The starting design is an antibody Fv against single-stranded DNA-binding protein from Pseudomonadota. Its structures and all the binding effects below are computed estimates that only experiments could confirm.

Target: MDRASFELIGNVGKLEIKPTNSGRQVAIISLATSERWKTEDGEKHERTYWHRVAVFAPAKVALIASMVQQGTRLRLVGQIRPGSWEDERGQTRYTVEFVISGVGEVEILARGKPKADAERAADKANASGSTGSARRTPA

Starting design: VH: QVQLQQSGAELSKPGASVKMSCKASGYTFTVNLIHWIKQRPGQGLEWIGYILINTGYTEYNQNFKDKATLTADKSSSTAYMELSSLTSEDSAVYYCARLYQAILYWGQGTTLTVSS VL: DIQLTQSPSSLAVSAGDNVTMSCKSSQSFLYNGGKFIFIAWYQQKPGQSPKLLIYWTSDRASGVPDRFTGSGSGTDFTLTISRVQVEDLAIYYCHQISLRMTFGGGTKLEIK

Co-folded model of the target and the binder:
Amino acid sequence: MDRASFELIGNVGKLEIKPTNSGRQVAIISLATSERWKTEDGEKHERTYWHRVAVFAPAKVALIASMVQQGTRLRLVGQIRPGSWEDERGQTRYTVEFVISGVGEVEILARGKPKADAERAADKANASGSTGSARRTPA
Amino acid sequence: QVQLQQSGAELSKPGASVKMSCKASGYTFTVNLIHWIKQRPGQGLEWIGYILINTGYTEYNQNFKDKATLTADKSSSTAYMELSSLTSEDSAVYYCARLYQAILYWGQGTTLTVSS
Amino acid sequence: DIQLTQSPSSLAVSAGDNVTMSCKSSQSFLYNGGKFIFIAWYQQKPGQSPKLLIYWTSDRASGVPDRFTGSGSGTDFTLTISRVQVEDLAIYYCHQISLRMTFGGGTKLEIK
Repeated sequence: MDRASFELIGNVGKLEIKPTNSGRQVAIISLATSERWKTEDGEKHERTYWHRVAVFAPAKVALIASMVQQGTRLRLVGQIRPGSWEDERGQTRYTVEFVISGVGEVEILARGKPKADAERAADKANASGSTGSARRTPA
Repeated sequence: QVQLQQSGAELSKPGASVKMSCKASGYTFTVNLIHWIKQRPGQGLEWIGYILINTGYTEYNQNFKDKATLTADKSSSTAYMELSSLTSEDSAVYYCARLYQAILYWGQGTTLTVSS
Repeated sequence: DIQLTQSPSSLAVSAGDNVTMSCKSSQSFLYNGGKFIFIAWYQQKPGQSPKLLIYWTSDRASGVPDRFTGSGSGTDFTLTISRVQVEDLAIYYCHQISLRMTFGGGTKLEIK
């Protein structure tokens, strides 16, 4: 049987659940993967790639809607589907879609961080150079 | 945030059917997944099945496939469970519960009594 | 489906005691991309709906006292209650977090 498949392991950025034209639902996942390397002078580098994955199988959509959030670490396995569309100027634009249907996989590998934790981490980063700022404790 | 309000207590006779409801209220979500759970007096919790209110998609515990029928009304965000061919074994409290971000949020329960 | 076995089925202790109860799954958590097993613990007092205590195996739900502690991995999970209080009289259930739900049989805690 012919095959065109993908496997992604990474962390969820954005998650949307939308209706389809057939009256079913699709989960759209933005998944981040990272690549790390060193230059010849020893400097460490990291690059993050964002992948859009569409999940159509009702049971997998239910799993995502019930248990997945921003930050959740997932293993996604599905099909690669090339596509195309015409822009406003009539130019053909080519896409590669990552799609999970009945035969694909959605696996939760780790709990995601709550929004509150992400906001607290951002606050600490923005408060660089702050002195004793978090020492205020009520009695 | 989502509150689940279940319909009131039911008294039924053997052989009849009963339909109970579970209304989800609060912030609107694109997916409302409602589980149903049975608890007989003095006994543990048994999972019956779930329904996605928005699509009507269901999954059942095999033990309840011939006993329970789950339906939903998307416009009112209400899930329903119908129990058929009632026996005394069906006397129990029935909970609906919403699973969201790996947390289960329970309704208050509907008590069903089946007596001859 | 995963089976959950709770032990003991009941126990009675004095206020101030520490207690530990067990929840054992029929399948091990195999970290090879196949299985995902995390446990929630619920407290159910007479006449009430179950109340969430612990989710994701070890995280306390909002408003739950720190004397309630969840732990475990693989097939073996525990709930520990330190300095048990009279209001802790309840049945405690473990639950594996999944779409096809499984509950343990419960552990009844009585206070002498």

Numbering runs sequentially along each chain. Both antibody chains meet the target's helical stretch from P58 to M67. The heavy chain also reaches target I17, Q25 and Q69, and the light chain reaches I108 and R111. Each step is compared with the parent, the best design so far.

## Step 1: CDR-H3

Heavy-chain L99 rests against target S66. What does L99S do?

Predicted affinity falls, and the mutation is dropped. Serine still touches S66, but the antibody repositions. Leucine's nonpolar bulk probably helps seat the loop.

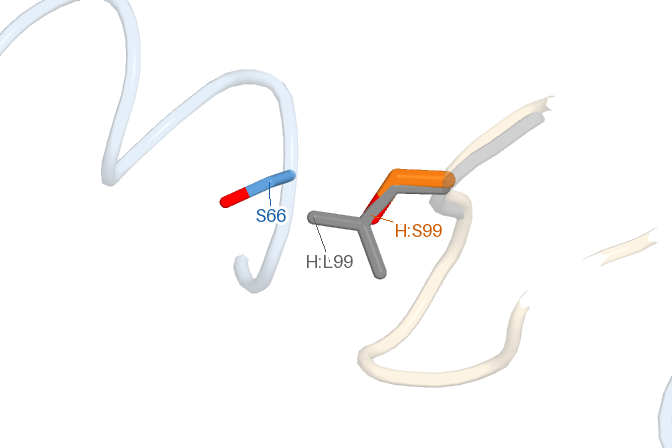
Heavy-chain L99S beside target S66, with the old side chain gray, the new one orange and the target blue. Dashes in these pictures mark polar contacts in a single prediction; only those that persist from model to model count as bonds in the text.

## Step 2: Three loops

Heavy-chain T30 and Q101 make backbone hydrogen bonds to target Q25 and S66 respectively, and Q101 also touches Q69. Light-chain I37 has no lasting contact. What follows from heavy-chain T30S/Q101R with light-chain I37N?

Predicted affinity holds steady, so the parent stays. The contacts survive, and light-chain F38 gains one with target M67. Backbone bonds plausibly tolerate different side chains.

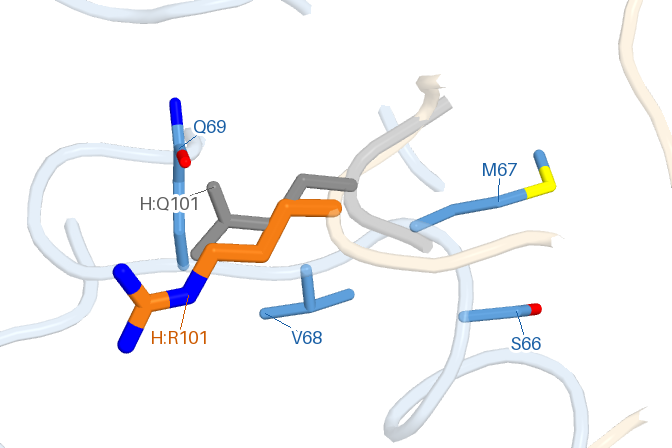
Heavy-chain Q101R near target S66 and Q69.

## Step 3: CDR-H1 and CDR-H3

Heavy-chain T30 bonds to target Q25, L33 touches A62, and Y100 grazes A65 and S66. How does T30R/L33F/Y100L fare?

Predicted affinity falls sharply, and the set is discarded. No reliable binding arrangement emerges. Phenylalanine might crowd A62, but no mutation can be singled out.

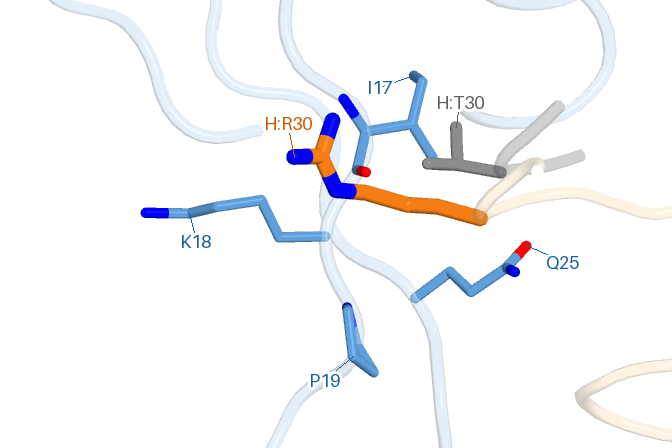
Heavy-chain T30R near target I17, K18 and Q25.

## Step 4: Heavy-chain 101

Heavy-chain Q101 bonds to the backbone of target S66 and lies against Q69. Does Q101M matter?

The parent stays, as predicted affinity hardly moves. Methionine keeps both interactions, though the antibody shifts and heavy-chain L33 leaves target A62. Glutamine's amide appears dispensable.

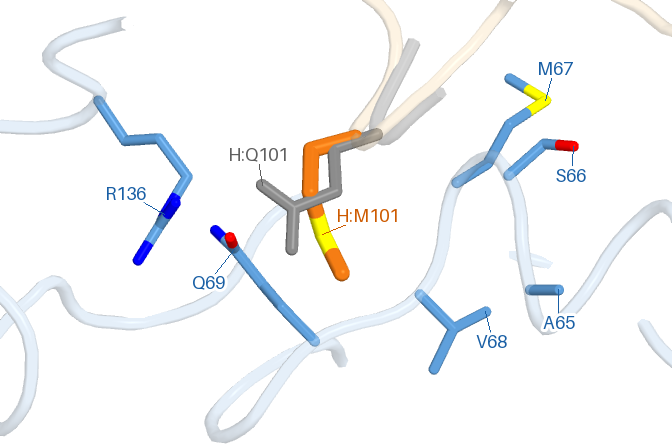
Heavy-chain Q101M near target S66 and Q69.

## Step 5: CDR-L2 and CDR-L3

Light-chain W56 leans on target R111, and light-chain L99 covers A62 and L63. What does W56I/L99D do?

Predicted affinity falls steeply, and neither mutation is kept. The complex cannot be placed with confidence. Burying a charge on a nonpolar patch could be costly, as could losing the aromatic ring beside arginine.

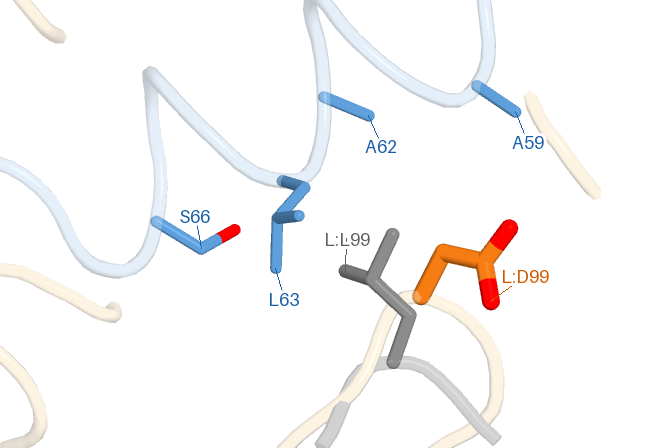
Light-chain L99D near target A62 and L63.

## Step 6: Heavy-chain 30

Heavy-chain T30 has a backbone hydrogen bond to target Q25. What happens with T30V?

Predicted affinity is about the same, and the parent stands. Valine keeps the bond and touches target I17 and K18, while heavy-chain T55 reaches R24. These extra contacts seem to add little.

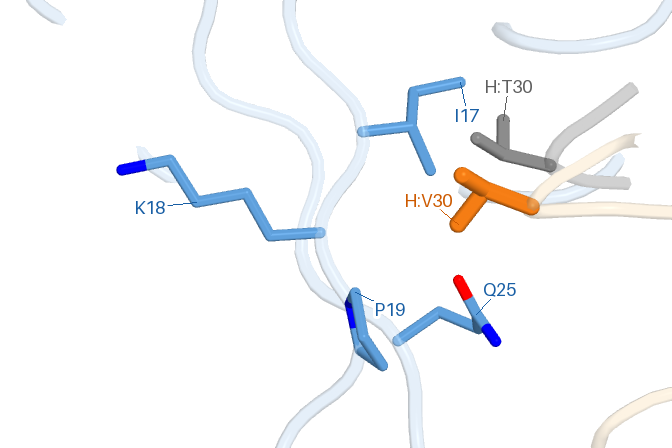
Heavy-chain T30V near target I17, K18 and Q25.

## Step 7: Light-chain 33

Light-chain G33 only brushes target E107. What comes of G33Q?

There is no real change in predicted affinity, or in the parent. Glutamine also just skims E107, suggesting a peripheral position.

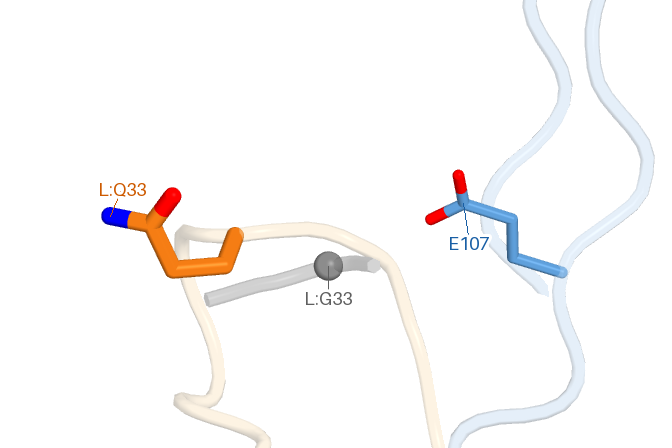
Light-chain G33Q near target E107.

## Step 8: Three heavy-chain loops

Heavy-chain L33 contacts target A62, Y50 grazes A59 and A62, and L99 meets S66. How does L33K/Y50S/L99P fare?

A large fall in predicted affinity rules it out. No dependable complex is modelled. A buried charge, a lost ring or a proline-constrained loop could each be responsible.

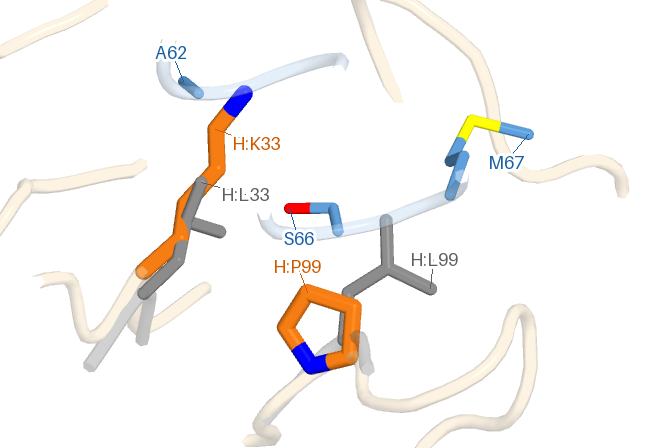
Heavy-chain L33K and L99P near target A62, S66 and M67.

## Step 9: CDR-H3 and CDR-L3

Heavy-chain A102 bonds backbone to backbone with target S66, and light-chain I97 touches M67. What does heavy-chain A102G with light-chain I97V do?

Predicted affinity rises, and both mutations enter the parent. The two interactions persist, and light-chain F38 now meets M67. Smaller residues may let the helix settle more comfortably, though their effects are not separated.

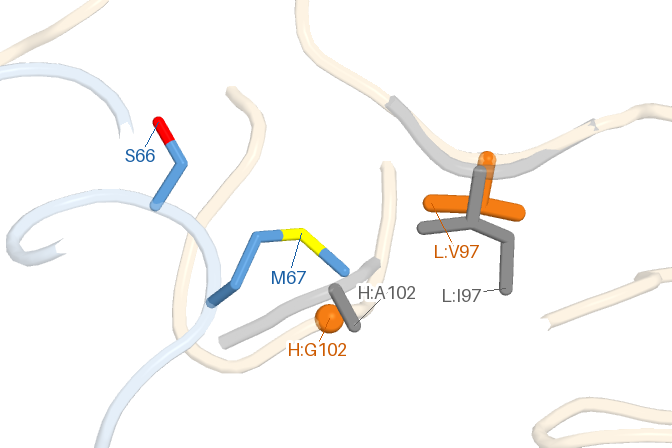
Heavy-chain A102G and light-chain I97V near target S66 and M67.

## Step 10: CDR-H3 and CDR-L1

Heavy-chain L99 now touches target S66 and M67, while light-chain G34 has no stable contact. What about heavy-chain L99F with light-chain G34N?

Predicted affinity falls, so the pair is dropped. Phenylalanine keeps both contacts, but the antibody moves, and heavy-chain V31, Y50 and Q101 lose their packing against target I17, A62 and Q69 respectively. The ring may be too bulky, although G34N could contribute.

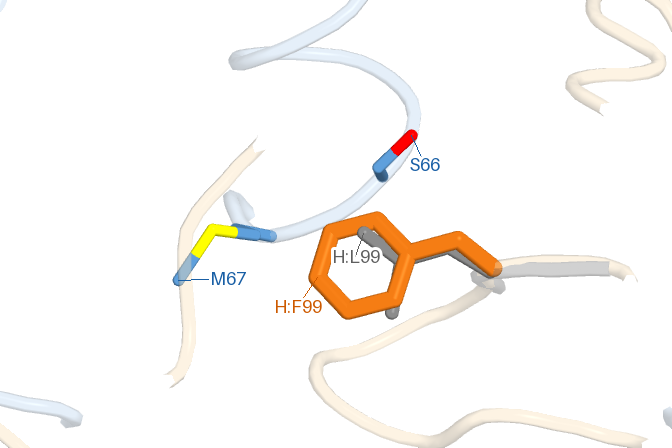
Heavy-chain L99F near target S66 and M67.

## Step 11: Light-chain 59

Light-chain D59 forms a salt bridge with target R111. What does D59I do?

Predicted affinity stays level, leaving the parent in place. Isoleucine lies against R111 in a shifted complex. Nonpolar contact may compensate for the lost charge pair.

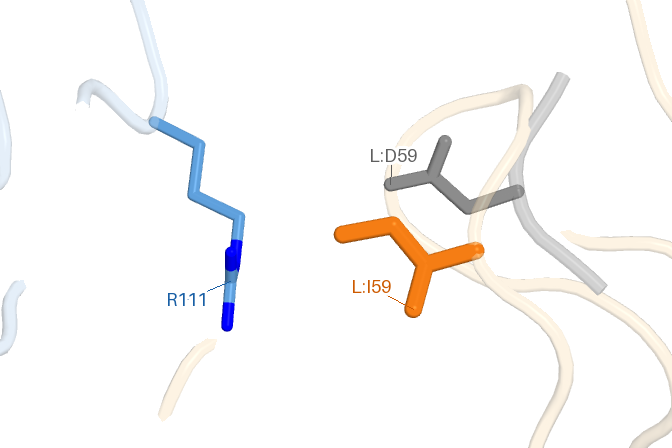
Light-chain D59I beside target R111.

## Step 12: Both chains

Heavy-chain Q101 engages target S66 and Q69, light-chain F36 touches I108, and light-chain D59 pairs with R111. How does heavy-chain Q101E with light-chain F36I/D59I fare?

Predicted affinity falls heavily, and the set is rejected. The binding geometry becomes uncertain. D59I was tolerated alone, which points toward the new charge, the lost ring or the combination.

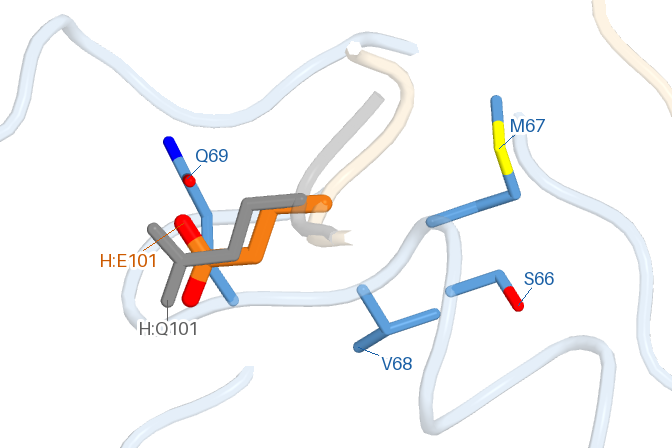
Heavy-chain Q101E near target S66 and Q69.

## Step 13: CDR-L1 and CDR-L3

Light-chain G33 skims target E107, V97 touches M67, and L99 covers A62 and L63. What follows from G33A/V97I/L99I?

The parent remains, with predicted affinity essentially unchanged. Alanine makes no lasting contact, while both isoleucines preserve the existing ones. This patch apparently accepts similar branched, nonpolar side chains.

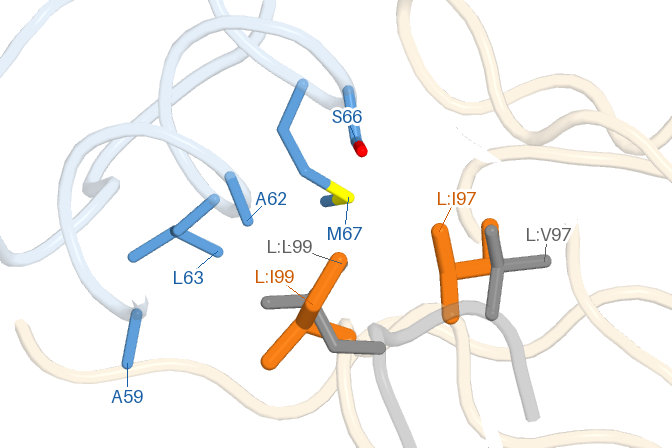
Light-chain V97I and L99I near target A62, L63 and M67.

## Step 14: CDR-H3 and CDR-L1

Heavy-chain Q101 engages target S66 and Q69. Light-chain G34 has no regular partner, and K35 grazes E107. What does heavy-chain Q101G with light-chain G34S/K35G do?

Predicted affinity falls, and none is kept. G101 retains the backbone bond but loses Q69, and G35 loses touch with the target. S34 meets E107, the antibody shifts, and heavy-chain L99 leaves M67. Two new glycines may cost packing and loosen the loops.

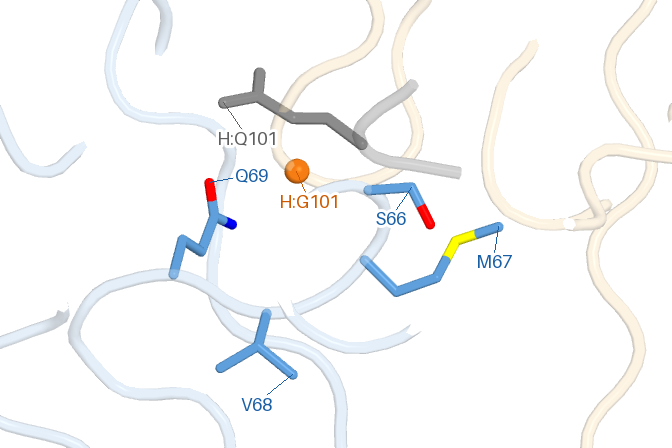
Heavy-chain Q101G near target S66 and Q69.

## Step 15: Loops and framework

Heavy-chain L33 touches target A62, heavy-chain E59 brushes A59, and light-chain framework Y55 brushes R111. How does heavy-chain L33M/E59V with light-chain Y55L fare?

The parent stays because predicted affinity falls. Methionine reaches both A62 and S66 in a shifted complex, while V59 and L55 make no consistent contact. The longer side chain may fit poorly, but the other mutations cloud that inference.

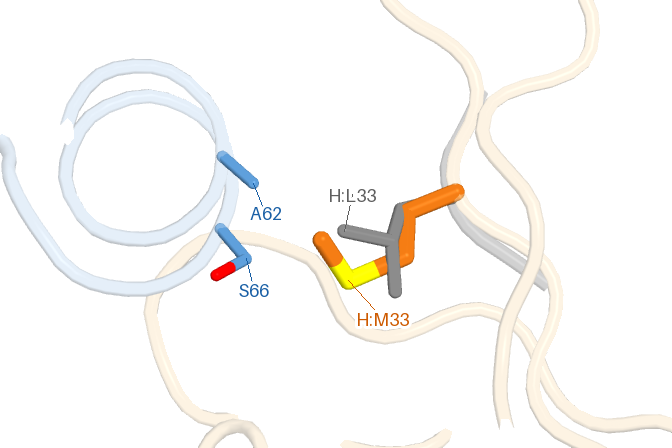
Heavy-chain L33M near target A62 and S66.

## Step 16: Heavy-chain 33

Heavy-chain L33 sits against target A62. What does L33V do alone?

Predicted affinity rises, making this the new parent. Valine keeps A62 as the antibody resettles, and heavy-chain Q1, I103 and Y105 reach target K124, A122 and A121 respectively. A compact side chain probably suits the helix better, consistent with the earlier losses involving larger residues here.

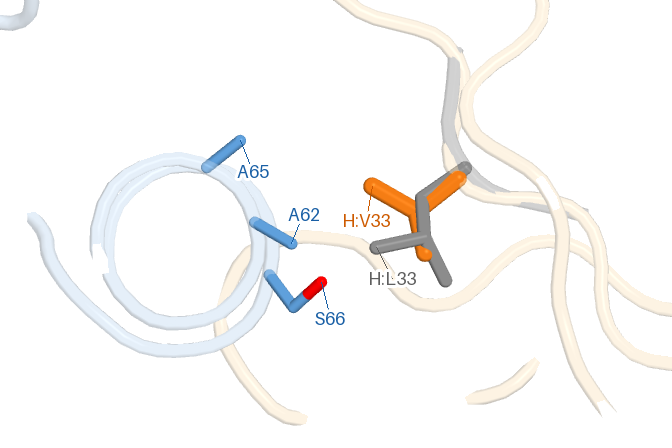
Heavy-chain L33V near target A62, A65 and S66.

## Step 17: CDR-H2 and CDR-L1

Heavy-chain L52 contacts target A62, while light-chain Y31 and G34 have no persistent contacts. What comes of heavy-chain L52F with light-chain Y31S/G34S?

Predicted affinity rises, and all three are carried forward. F52 spans target Q25, V61 and A62, S31 stays clear, and S34 grazes V106 and E107. As the antibody shifts, heavy-chain N54 meets Q25, and light-chain K35 and Y55 form hydrogen bonds to E107 and R111 respectively. Heavy-chain Q1, V31 and I103 lose K124, A65 and A122. The ring plausibly fills space beside the helix, but its contribution is not isolated.

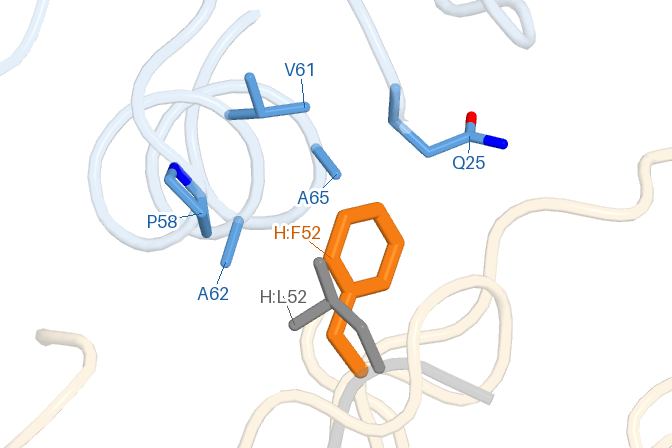
Heavy-chain L52F near target Q25, V61 and A62.

## What this target wants

The best design combines heavy-chain L33V/L52F/A102G with light-chain Y31S/G34S/I97V. Its predicted affinity is far above the start, and its interface is modelled with confidence.

Final design: VH: QVQLQQSGAELSKPGASVKMSCKASGYTFTVNVIHWIKQRPGQGLEWIGYIFINTGYTEYNQNFKDKATLTADKSSSTAYMELSSLTSEDSAVYYCARLYQGILYWGQGTTLTVSS VL: DIQLTQSPSSLAVSAGDNVTMSCKSSQSFLSNGSKFIFIAWYQQKPGQSPKLLIYWTSDRASGVPDRFTGSGSGTDFTLTISRVQVEDLAIYYCHQVSLRMTFGGGTKLEIK

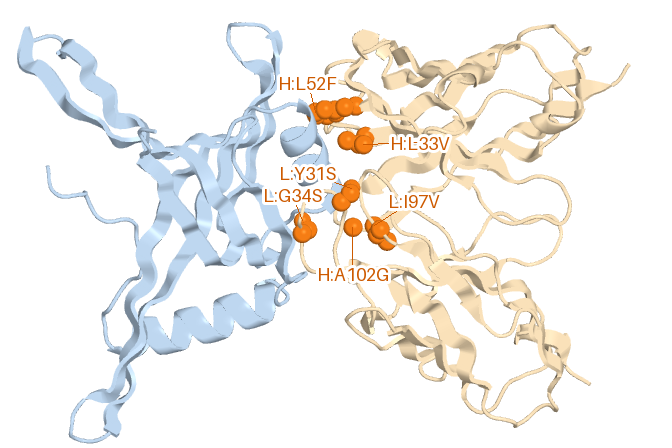
The final complex, with the target pale blue, the antibody pale orange and the changed side chains as orange spheres.

The predictions favor closely fitted nonpolar residues around the target's helical stretch: valine at heavy-chain 33, leucine at heavy-chain 99, and branched aliphatic side chains at light-chain 97 and 99. Aromatic heavy-chain F52 and Y57 cover the helix's beginning. Heavy-chain 101 and 102 bond to the backbone of target S66. Glutamine, methionine and arginine are all tolerated at 101, and the best design has glycine at 102.

Light-chain aromatics F36, F38, Y55 and W56 line target I108 to R111. Light-chain D59 adds a salt bridge, though isoleucine does about as well, and heavy-chain 30 and light-chain 33 accept some variation.

The predictions disfavor serine at heavy-chain 99. Less certainly, since these mutations came in groups, they argue against charges facing the helix, larger residues at heavy-chain 33, phenylalanine or proline at heavy-chain 99, glycine or glutamate at heavy-chain 101, and removing the rings at light-chain 36, 55 and 56.